The target, a CobW C-terminal domain-containing protein: MPVTVVTGFLGAGKTTLVNRWLADVPRGDVAVIVNEHGAIGIDGALLAARVRALVEIAGGCVCCSTQAELVRALEELASAPSPPKRILVETSGAASPAGVLRAVTGRAEVHLLDGVVTVVDATRVENLQEHDLAIEQVGYADVVVLSRADQCDSERLAHARDVVATHNGAALVATAASGELEDPDLATLEALLDRRRADFGAATPVASTSRHVYESVSLVLEGDVDGERFADFMESELARFAGRLFRTKGILAVDGVAERMVVQGVADLVDVTFGEVWGNTTRTSRLVVVGFGLDQAALARAFAACAAARAPLG

The starting design, a 65-residue minibinder: MVRELVLTKEELPELLEKLEKQGFKIRRIRYFLTKNGTVKVYIFLEKDDKNNPREYFIVYLRKRR

Modelled complex:
């Protein structure tokens, strides 16, 4: 069951974006869970009206104050007689998304976290300089949607993109006006997430933040990675930063493996799967780690040490 | 579903070879990182059977101390 998490700071426009996505979705195709106490009465009722057939199971009546309640709601939706094609979880703008993300990823045999979308008000990017919560929400993102882009000139939008990149250089950044993504090729959630998958791995390391040392560390290795050495990297070197990791994402070319090895981590949980074959494309391994207090030099050295032995050369 | 706990990484190669001969392939690896440096590793395998895939998974702990 694909699960998408939508997060963002208070007033950023999360509900407007979700409502816009639901406007053209066939009834029953998408279920929405709203994980927020007290503040959701109006927004939850609006979402319930748009997906009435499924919200009675999960949405407007679901008060997910605990991780267990969220897991139960996710499972009830997945096991429904006519299950949705996707679940959206809208998180509280006043809370860290970490608990929601752990709940979704903790049942990876049942659910697939297929994306984290963080909505940022382009007119108020100073929130990323003033509020640790806003920074954290961006740190988890696969996609950042800059809302209210129509209220910004090109210079302000470029600044907003730079501020977001400082906190998460691995995220795809899109813009929206009045809840609609401005690129018509990205009008649906599925199109947006598909674009994110295609664009992965191009991140450049970014300087430390203005308030906290939230870092995006980009690691690149030409040639093949030795699978056993990469397992050791995961189990020893990356594990040193447990509790300080937001996202880990990678596509690796592993010696003896025709497929792309796909790495996707949320907080302290990292999943490795296999994607499309490399074929004739260049085999380059990329790993991006977003968190705080990271030792970039140590990670770069340890990742470089994962290089597979070269073929014998005279 | 078959579950087997491998207590050390050194025991893993023989088990994987046996499962590969039975037609299983690794589908997913999951790392659960902890602050004390202990890592719990799940390896999920599936037999390439288009109607009723059989699943196998391995769990082991890695300690850094």
């Amino acid at each position: 069951m694909p699960v998408t998490v939508v997060t963002g700071f208070l007033g950023a426009g999360k509900t407007t974006l979700v409502n816009r996505w639901l406007a053209d979705v066939p009834r029953g195709d998408v279920a929405v869970i709203v994980n927020e106490h007290g503040a959701i009465g109006i927004d939850g009722a609006l979402l319930a009206a748009r997906v009435r057939a499924l919200v009675e199971i999960a949405g407007g009546c679901v008060c997910c104050s605990t991780q267990a309640e969220l897991v139960r709601a996710l499972e009830e939706l997945a096991s429904a007689p006519s299950p949705p094609k996707r679940i959206l979880v809208e998180t509280s703008g006043a809370a860290s998304p970490a608990g929601v993300l752990r709940a979704v990823t903790g049942r990876a045999e049942v659910h697939l976290l297929d994306g984290v979308v963080t909505v940022v008000d382009a007119t108020r990017v100073e929130n990323l300089q003033e509020h640790d919560l806003a920074i954290e929400q961006v740190g988890y993102a696969d996609v950042v949607v800059l809302s209210r882009a129509d209220q910004c000139d090109s210079e302000r939008l470029a600044h907003a993109r730079d501020v977001v990149a400082t906190h998460n250089g691995a995220a795809l950044v899109a813009t929206a006006a009045s809840g609609e993504l401005e690129d018509p090729d990205l009008a649906t959630l599925e199109a947006l997430l598909d674009r994110r998958r295609a664009d992965f791995g191009a991140a450049t390391p970014v300087a430390s933040t203005s308030r906290h040392v939230y870092e995006s560390v980009s690691l690149v290795l030409e040639g093949d990675v030795d699978g056993e050495r990469f397992a050791d990297f995961m189990e020893s070197e990356l594990a040193r930063f447990a509790g300080r990791l937001f996202r880990t994402k990678g596509i690796l070319a592993v010696d003896g493996v025709a497929e792309r090895m796909v790495v996707q981590g949320v907080a302290d949980l990292v999943d490795v799967t296999f994607g499309e074959v490399w074929g004739n494309t260049t085999r380059t391994s990329r790993l991006v780690v977003v968190g705080f207090g990271l030792d970039q030099a140590a990670l770069a050295r340890a990742f470089a040490a994962c290089a597979a032995a070269r073929a014998p050369l005279g | 579903m078959v579950r087997e706990l491998v207590l050390t990484k050194e025991e893993l190669p023989e088990l994987l070879e046996k499962l590969e001969k039975q037609g299983f392939k690794i589908r997913r690896i999951r790392y659960f990182l902890t602050k004390n440096g202990t890592v719990k590793v799940y390896i999920f395998l599936e037999k390439d059977d288009k109607n009723n895939p059989r699943e196998y998974f391995i769990v082991y702990l890695r300690k850094r101390r």

The site is an exposed target strand, around L269 to T273, and the helix beside it. The binder's second strand pairs along this edge, with backbone hydrogen bonds from I29, Y31 and L33 to the target's V272, V270 and D268. Several binder side chains also gather around E235 on the target helix. Throughout, residues numbered above 100 belong to the target and the rest to the binder.

All structures and outcomes here come from computation, not from experiment.

Could P13K+I29V+L33F boost the starting design's predicted affinity? P13, in the binder's helix, has no steady target contact. I29 pairs with V272, and L33 rests against L238, A239 and D268.

Prediction: Yes, it likely boosts binding, and this variant becomes the running best. F33 additionally reaches M234, A242, L245 and V270, suggesting that its ring fills a largely hydrophobic pocket better. K13 forms a salt bridge with E228, while K9 loses one with E235. V29 preserves the pairing. No single swap can take the credit.

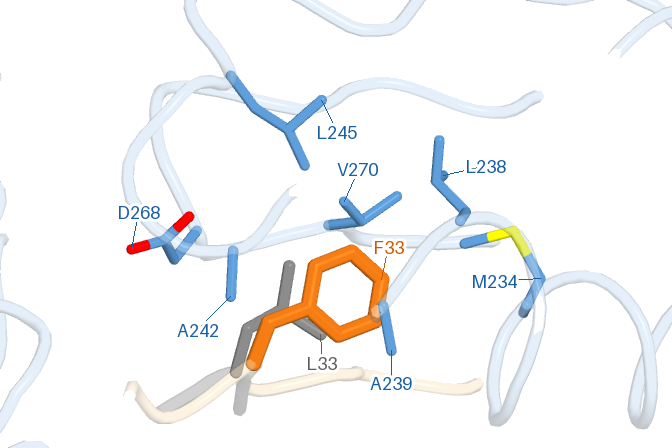
L33F near M234, L238 and L245, with the old binder overlaid on the new pose, the old side chain gray, the new one orange and target residues blue. The close-ups each come from a single predicted structure, whose polar contacts are dashed; some don't hold up in repeat predictions, and the text doesn't count them.

Is R27I+V29L+V39F expected to harm binding? R27 grazes V272 to F274, V29 pairs with V272, and V39, on the third strand, touches E235.

Prediction: Yes, it is deleterious. F39 contacts E235 and A239, and K9 regains its bridge, but Y31, V41 and Y60 all lose touch with E235. The bulky ring may crowd its neighbors.

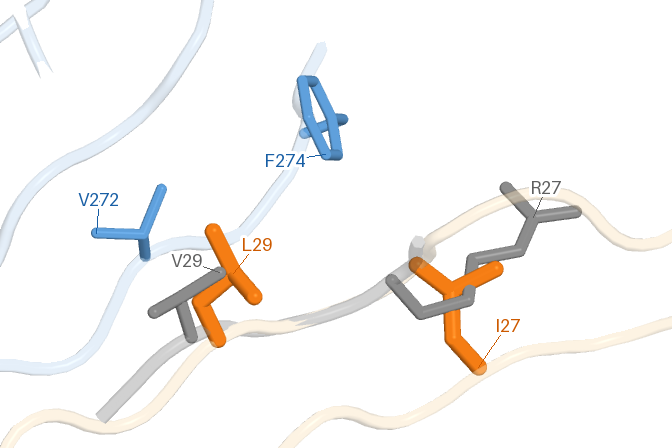
V29L and R27I beside the target's V272 and F274.

Is V29T+R30I+F32D modelled as a stronger binder than the running best? Along the pairing strand, V29 bonds to V272, R30 forms a salt bridge with D271, and both R30 and F32 lean on L269.

Prediction: No, equivalent, so it is set aside. T29 keeps the pairing, and I30 and D32 still touch L269. The R30 bridge disappears, perhaps offset by a new hydrogen bond from R28 to the A108 backbone.

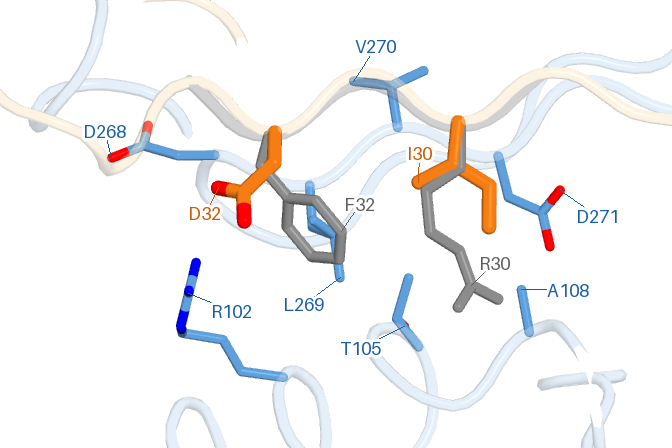
R30I and F32D near the target's R102, L269 and D271.

With R28S+F32E+F33Y, would the modelled binder hold on more firmly? R28 bridges to D271 and touches T273, F32 lies against L269, and F33 occupies the pocket.

Prediction: Yes, more firmly, and all three swaps carry forward. Y33 keeps the ring's contacts and adds a hydrogen bond to the M234 backbone. E32 still touches L269, S28 only brushes the target, and F44 now meets E109. Anchoring the ring through its hydroxyl plausibly helps, though that effect is not isolated.

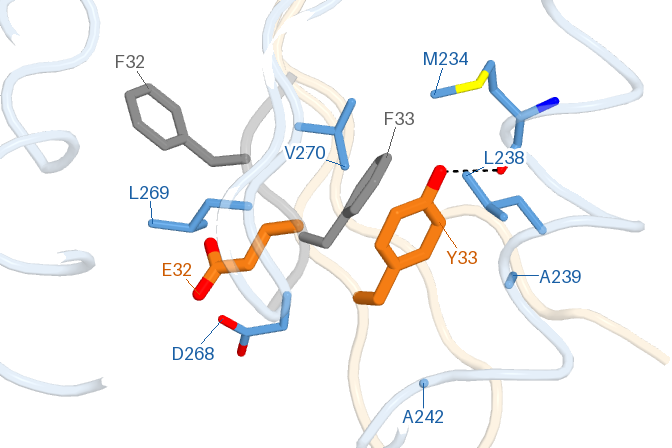
F33Y and F32E with the target's M234, L238 and L269.

Could K9H+R30L+V39K raise the predicted affinity? K9, in the helix, currently bridges to D232. R30 engages both D271 and the T105 backbone, and V39 touches E235.

Prediction: No, it likely reduces binding. H9 hydrogen-bonds to E228, L30 merely rests on D271, and K39 finds no steady partner. Giving up two salt bridges to acidic residues is a plausible cost.

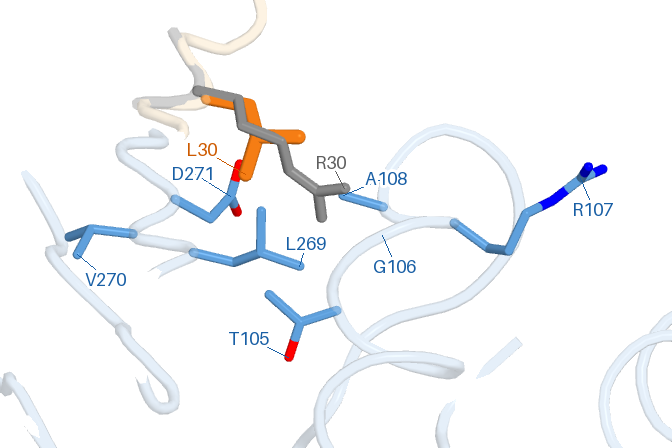
R30L near the target's T105 and D271.

Is R30I+N36D+V41M deleterious to computed binding? R30 holds T105 and D271, loop residue N36 has no lasting contact, and V41, on the third strand, touches E235.

Prediction: No, it is neutral, and the running best stands. I30 nestles against G106, A108, L269 and D271, which may compensate for the lost polar bonds. D36 stays unengaged, M41 only skims E235, and Y31, V39 and Y60 release that glutamate.

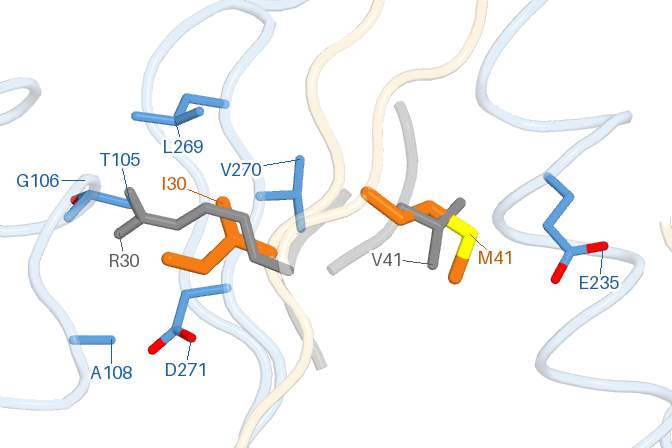
R30I and V41M with the target's G106, A108, E235 and D271.

Is K9N+Y31F+K35E a stronger predicted binder than the running best? K9 bridges to D232, Y31 lies against M234, E235 and V272, and loop residue K35 touches G243.

Prediction: No, equivalent, and it is not kept. N9 and E35 have no steady contacts. F31 loses V272 but retains M234, E235 and the backbone bond to V270, suggesting that the hydroxyl at 31 is dispensable.

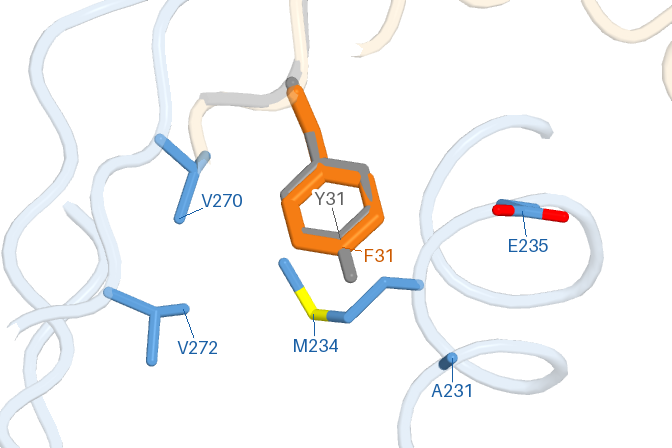
Y31F beside the target's M234, E235 and V270.

Would R30I+R54I+R62L give a firmer modelled grip? R30 bonds to T105 and D271, R54 on the fourth strand has no regular partner, and R62, near the binder's tail, bridges to E235.

Prediction: No, a looser one. I30 touches G106, L269 and D271, L62 touches E235, and I54 stays unengaged. K9 gains a bridge to E235, while the Y33 contact with V270 and the V41 contact with E235 lapse. Hydrophobic side chains probably serve the two acids less well than the arginines do.

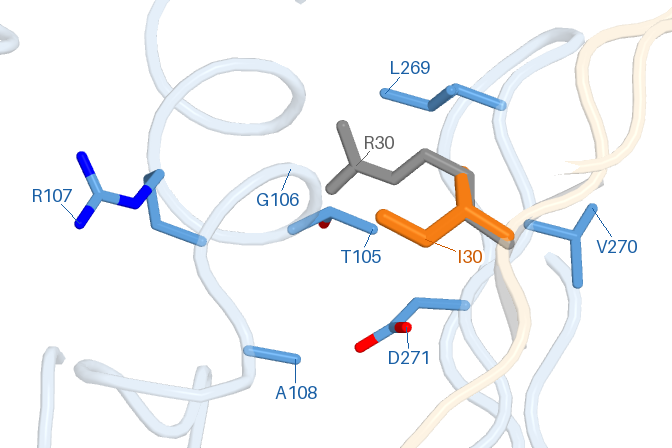
R30I among the target's G106, L269 and D271.

Could K9I+F44Y improve the expected affinity? K9 bridges to D232, and F44, on the third strand, rests on the target loop at A108 and E109.

Prediction: No, binding likely stays level, and neither swap is adopted. Y44 loses the loop contacts. I9 and L61 settle against E235 as V41, Y60 and R62 let go, so the surface around this glutamate seems to accept several arrangements.

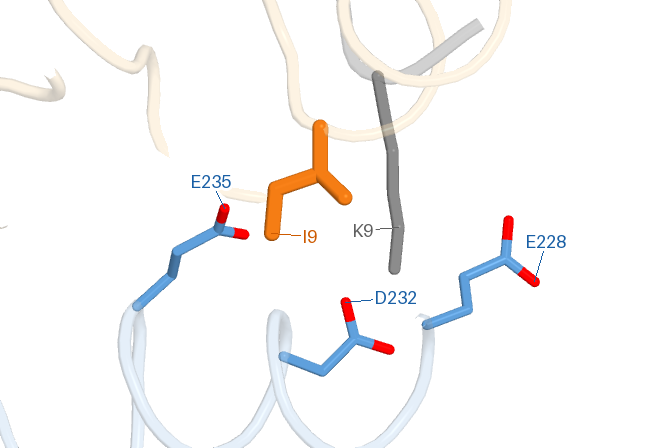
K9I facing the target's E228, D232 and E235.

Is S28G+Y33M+F44Y predicted to hurt binding? S28 brushes H111, V272 and T273, Y33 fills the pocket and bonds to M234, and F44 touches A108 and E109.

Prediction: Yes, it is deleterious. M33 keeps the strand pairing but loses the M234 hydrogen bond and its reach to A242, L245 and V270. G28 remains peripheral, Y44 disengages, and contacts around E235 reshuffle. Since F44Y also appears in a neutral variant, a poorly filled pocket is the likelier cause, though glycine could also loosen the strand.

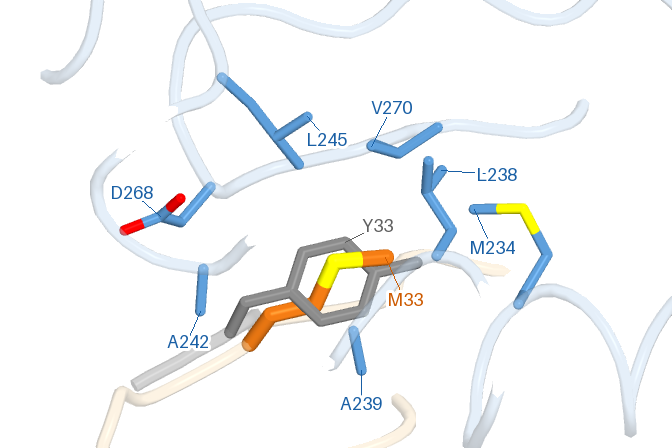
Y33M with the target's M234, L238, A242 and L245.

Does S28Q+E32L+E55K make a stronger computed binder than the running best? S28 lies at the interface's rim, E32 touches L269, and E55, on the fourth strand, has no steady contact.

Prediction: No, weaker. Q28 gains a hydrogen bond to D271 and rests on T273, L32 still meets L269, and K55 has no partner. F44 loses E109, but the contacts do not clearly explain the decline.

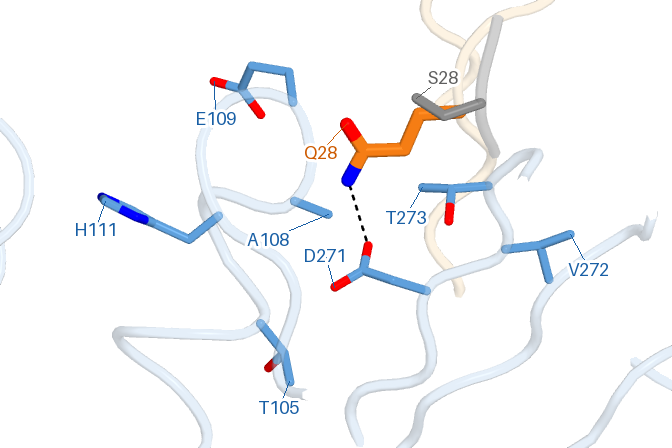
S28Q near the target's H111, D271 and T273.

With Y31L+Y33W+T34V, is the binder expected to hold on more firmly? Y31 covers M234, E235 and V272, Y33 sits in the pocket, and T34 grazes A242.

Prediction: No, less firmly. The backbone pairing survives, but the L31 side chain reaches only M234, W33 loses M234 altogether, and V34 has no steady contact. V41, Y60 and R62 release E235 as K9 picks it up. Leucine may be too small for its place, or tryptophan the wrong shape for the pocket.

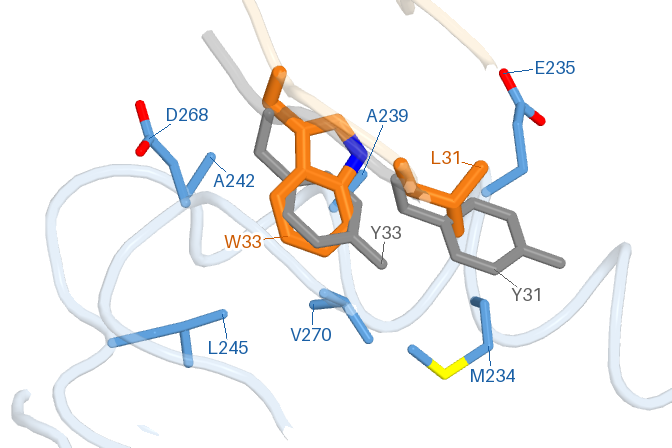
Y33W and Y31L near the target's M234, E235 and L245.

Could K9Y+T34Q+K50P lift the predicted affinity? K9 bridges to D232, T34 skims A242, and loop residue K50 has no stable contact.

Prediction: No, binding likely stays level, so the running best is unchanged. Y9 hydrogen-bonds to E228, while Q34 and P50 add no contacts. R62 takes up a bridge to D232, possibly covering for the lost lysine.

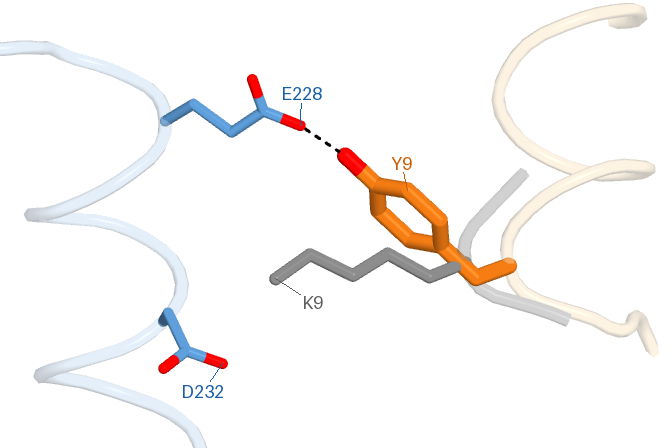
K9Y beside the target's E228 and D232.

Is V29I+R30I deleterious to modelled binding? V29 pairs with V272, and R30 links T105 and D271.

Prediction: Yes, deleterious. I29 keeps the pairing and I26 gains contact with F274, but I30 touches only L269. Losing the arginine's polar bonds may matter. However, R30I also occurs in two neutral variants, so its cost seems to depend on context, and V29I may contribute.

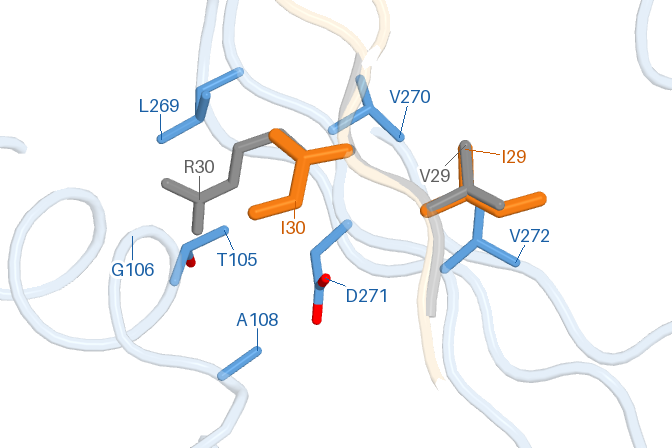
R30I and V29I with the target's L269, D271 and V272.

Is K9R+K35R predicted to bind more strongly than the running best? K9 bridges to D232, and K35 rests on G243.

Prediction: Yes, stronger, and it becomes the running best. R9 bridges to both D232 and E235, while R35 stays on G243. L61 replaces V39 and V41 against E235, and Y33 loses V270. Arginine's broad charged group can span neighboring acids, which makes R9 the likelier contributor, although the swaps are not tested separately.

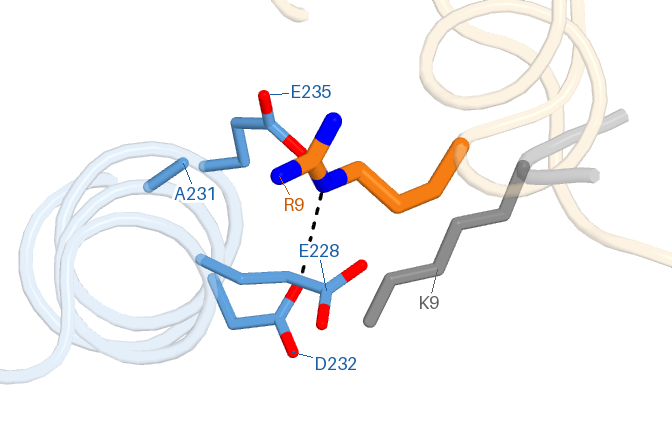
K9R facing the target's D232 and E235.

Would I26F+S28D+E32N tighten the computed hold? All three sit on the pairing strand. I26 and S28 only graze the target, while E32 touches L269 and, in this running best, bridges to R102.

Prediction: No, it holds far less firmly. No reliable bound structure emerges, so there are no new contacts to inspect. N32 lacks the charge to complement R102, and D28 might repel D271, but both explanations are speculative.

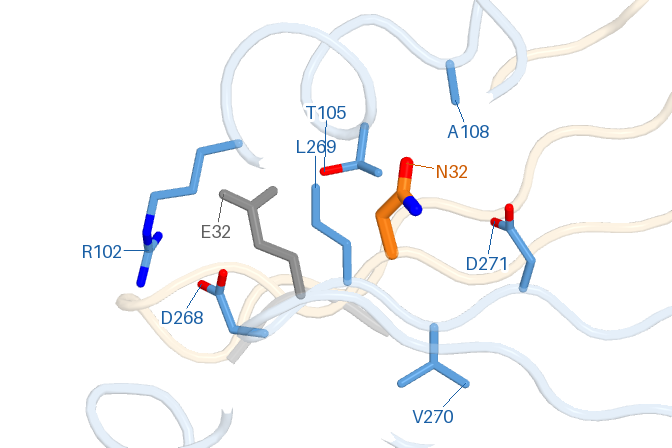
E32N with the target's R102, L269 and D271.

The overall best design carries K9R+P13K+R28S+I29V+F32E+L33Y+K35R. It is predicted to bind far better than the start, with a confidently modelled interface.

Its sequence: MVRELVLTREELKELLEKLEKQGFKIRSVRYEYTRNGTVKVYIFLEKDDKNNPREYFIVYLRKRR

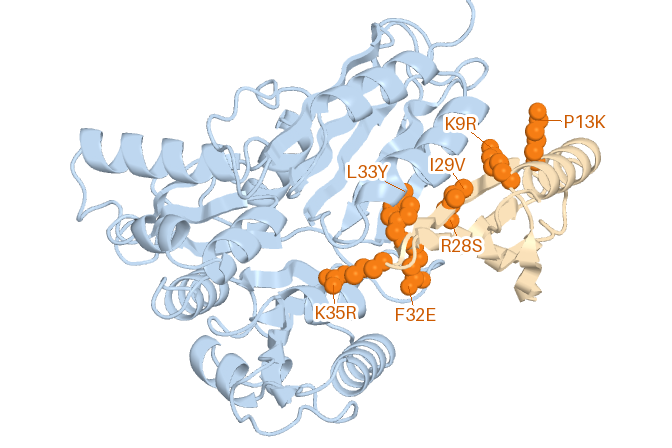
The final complex, with the target pale blue, the binder pale orange and side chains that differ from the start as orange spheres.

What does this target want? The predictions favor a binder strand that pairs with V272, V270 and D268 through positions 29, 31 and 33. Valine serves at 29, and an aromatic ring suits 31. At 33 they favor tyrosine, which fills the pocket and hydrogen-bonds to the M234 backbone.

Around that core, they favor complementary charges: arginine at 9 for D232 and E235, lysine at 13 for E228, arginine at 30 for D271 and the nearby backbone, and glutamate at 32 for R102. Position 9 tolerates several other side chains, whereas no variant with a hydrophobic residue at 30 comes out ahead.

Because the swaps come in groups, the warnings are tentative. The predictions argue against methionine or tryptophan at 33, leucine at 31, phenylalanine or lysine at 39 and, above all, combining a bulky ring at 26 and an acid at 28 with the loss of the negative charge at 32.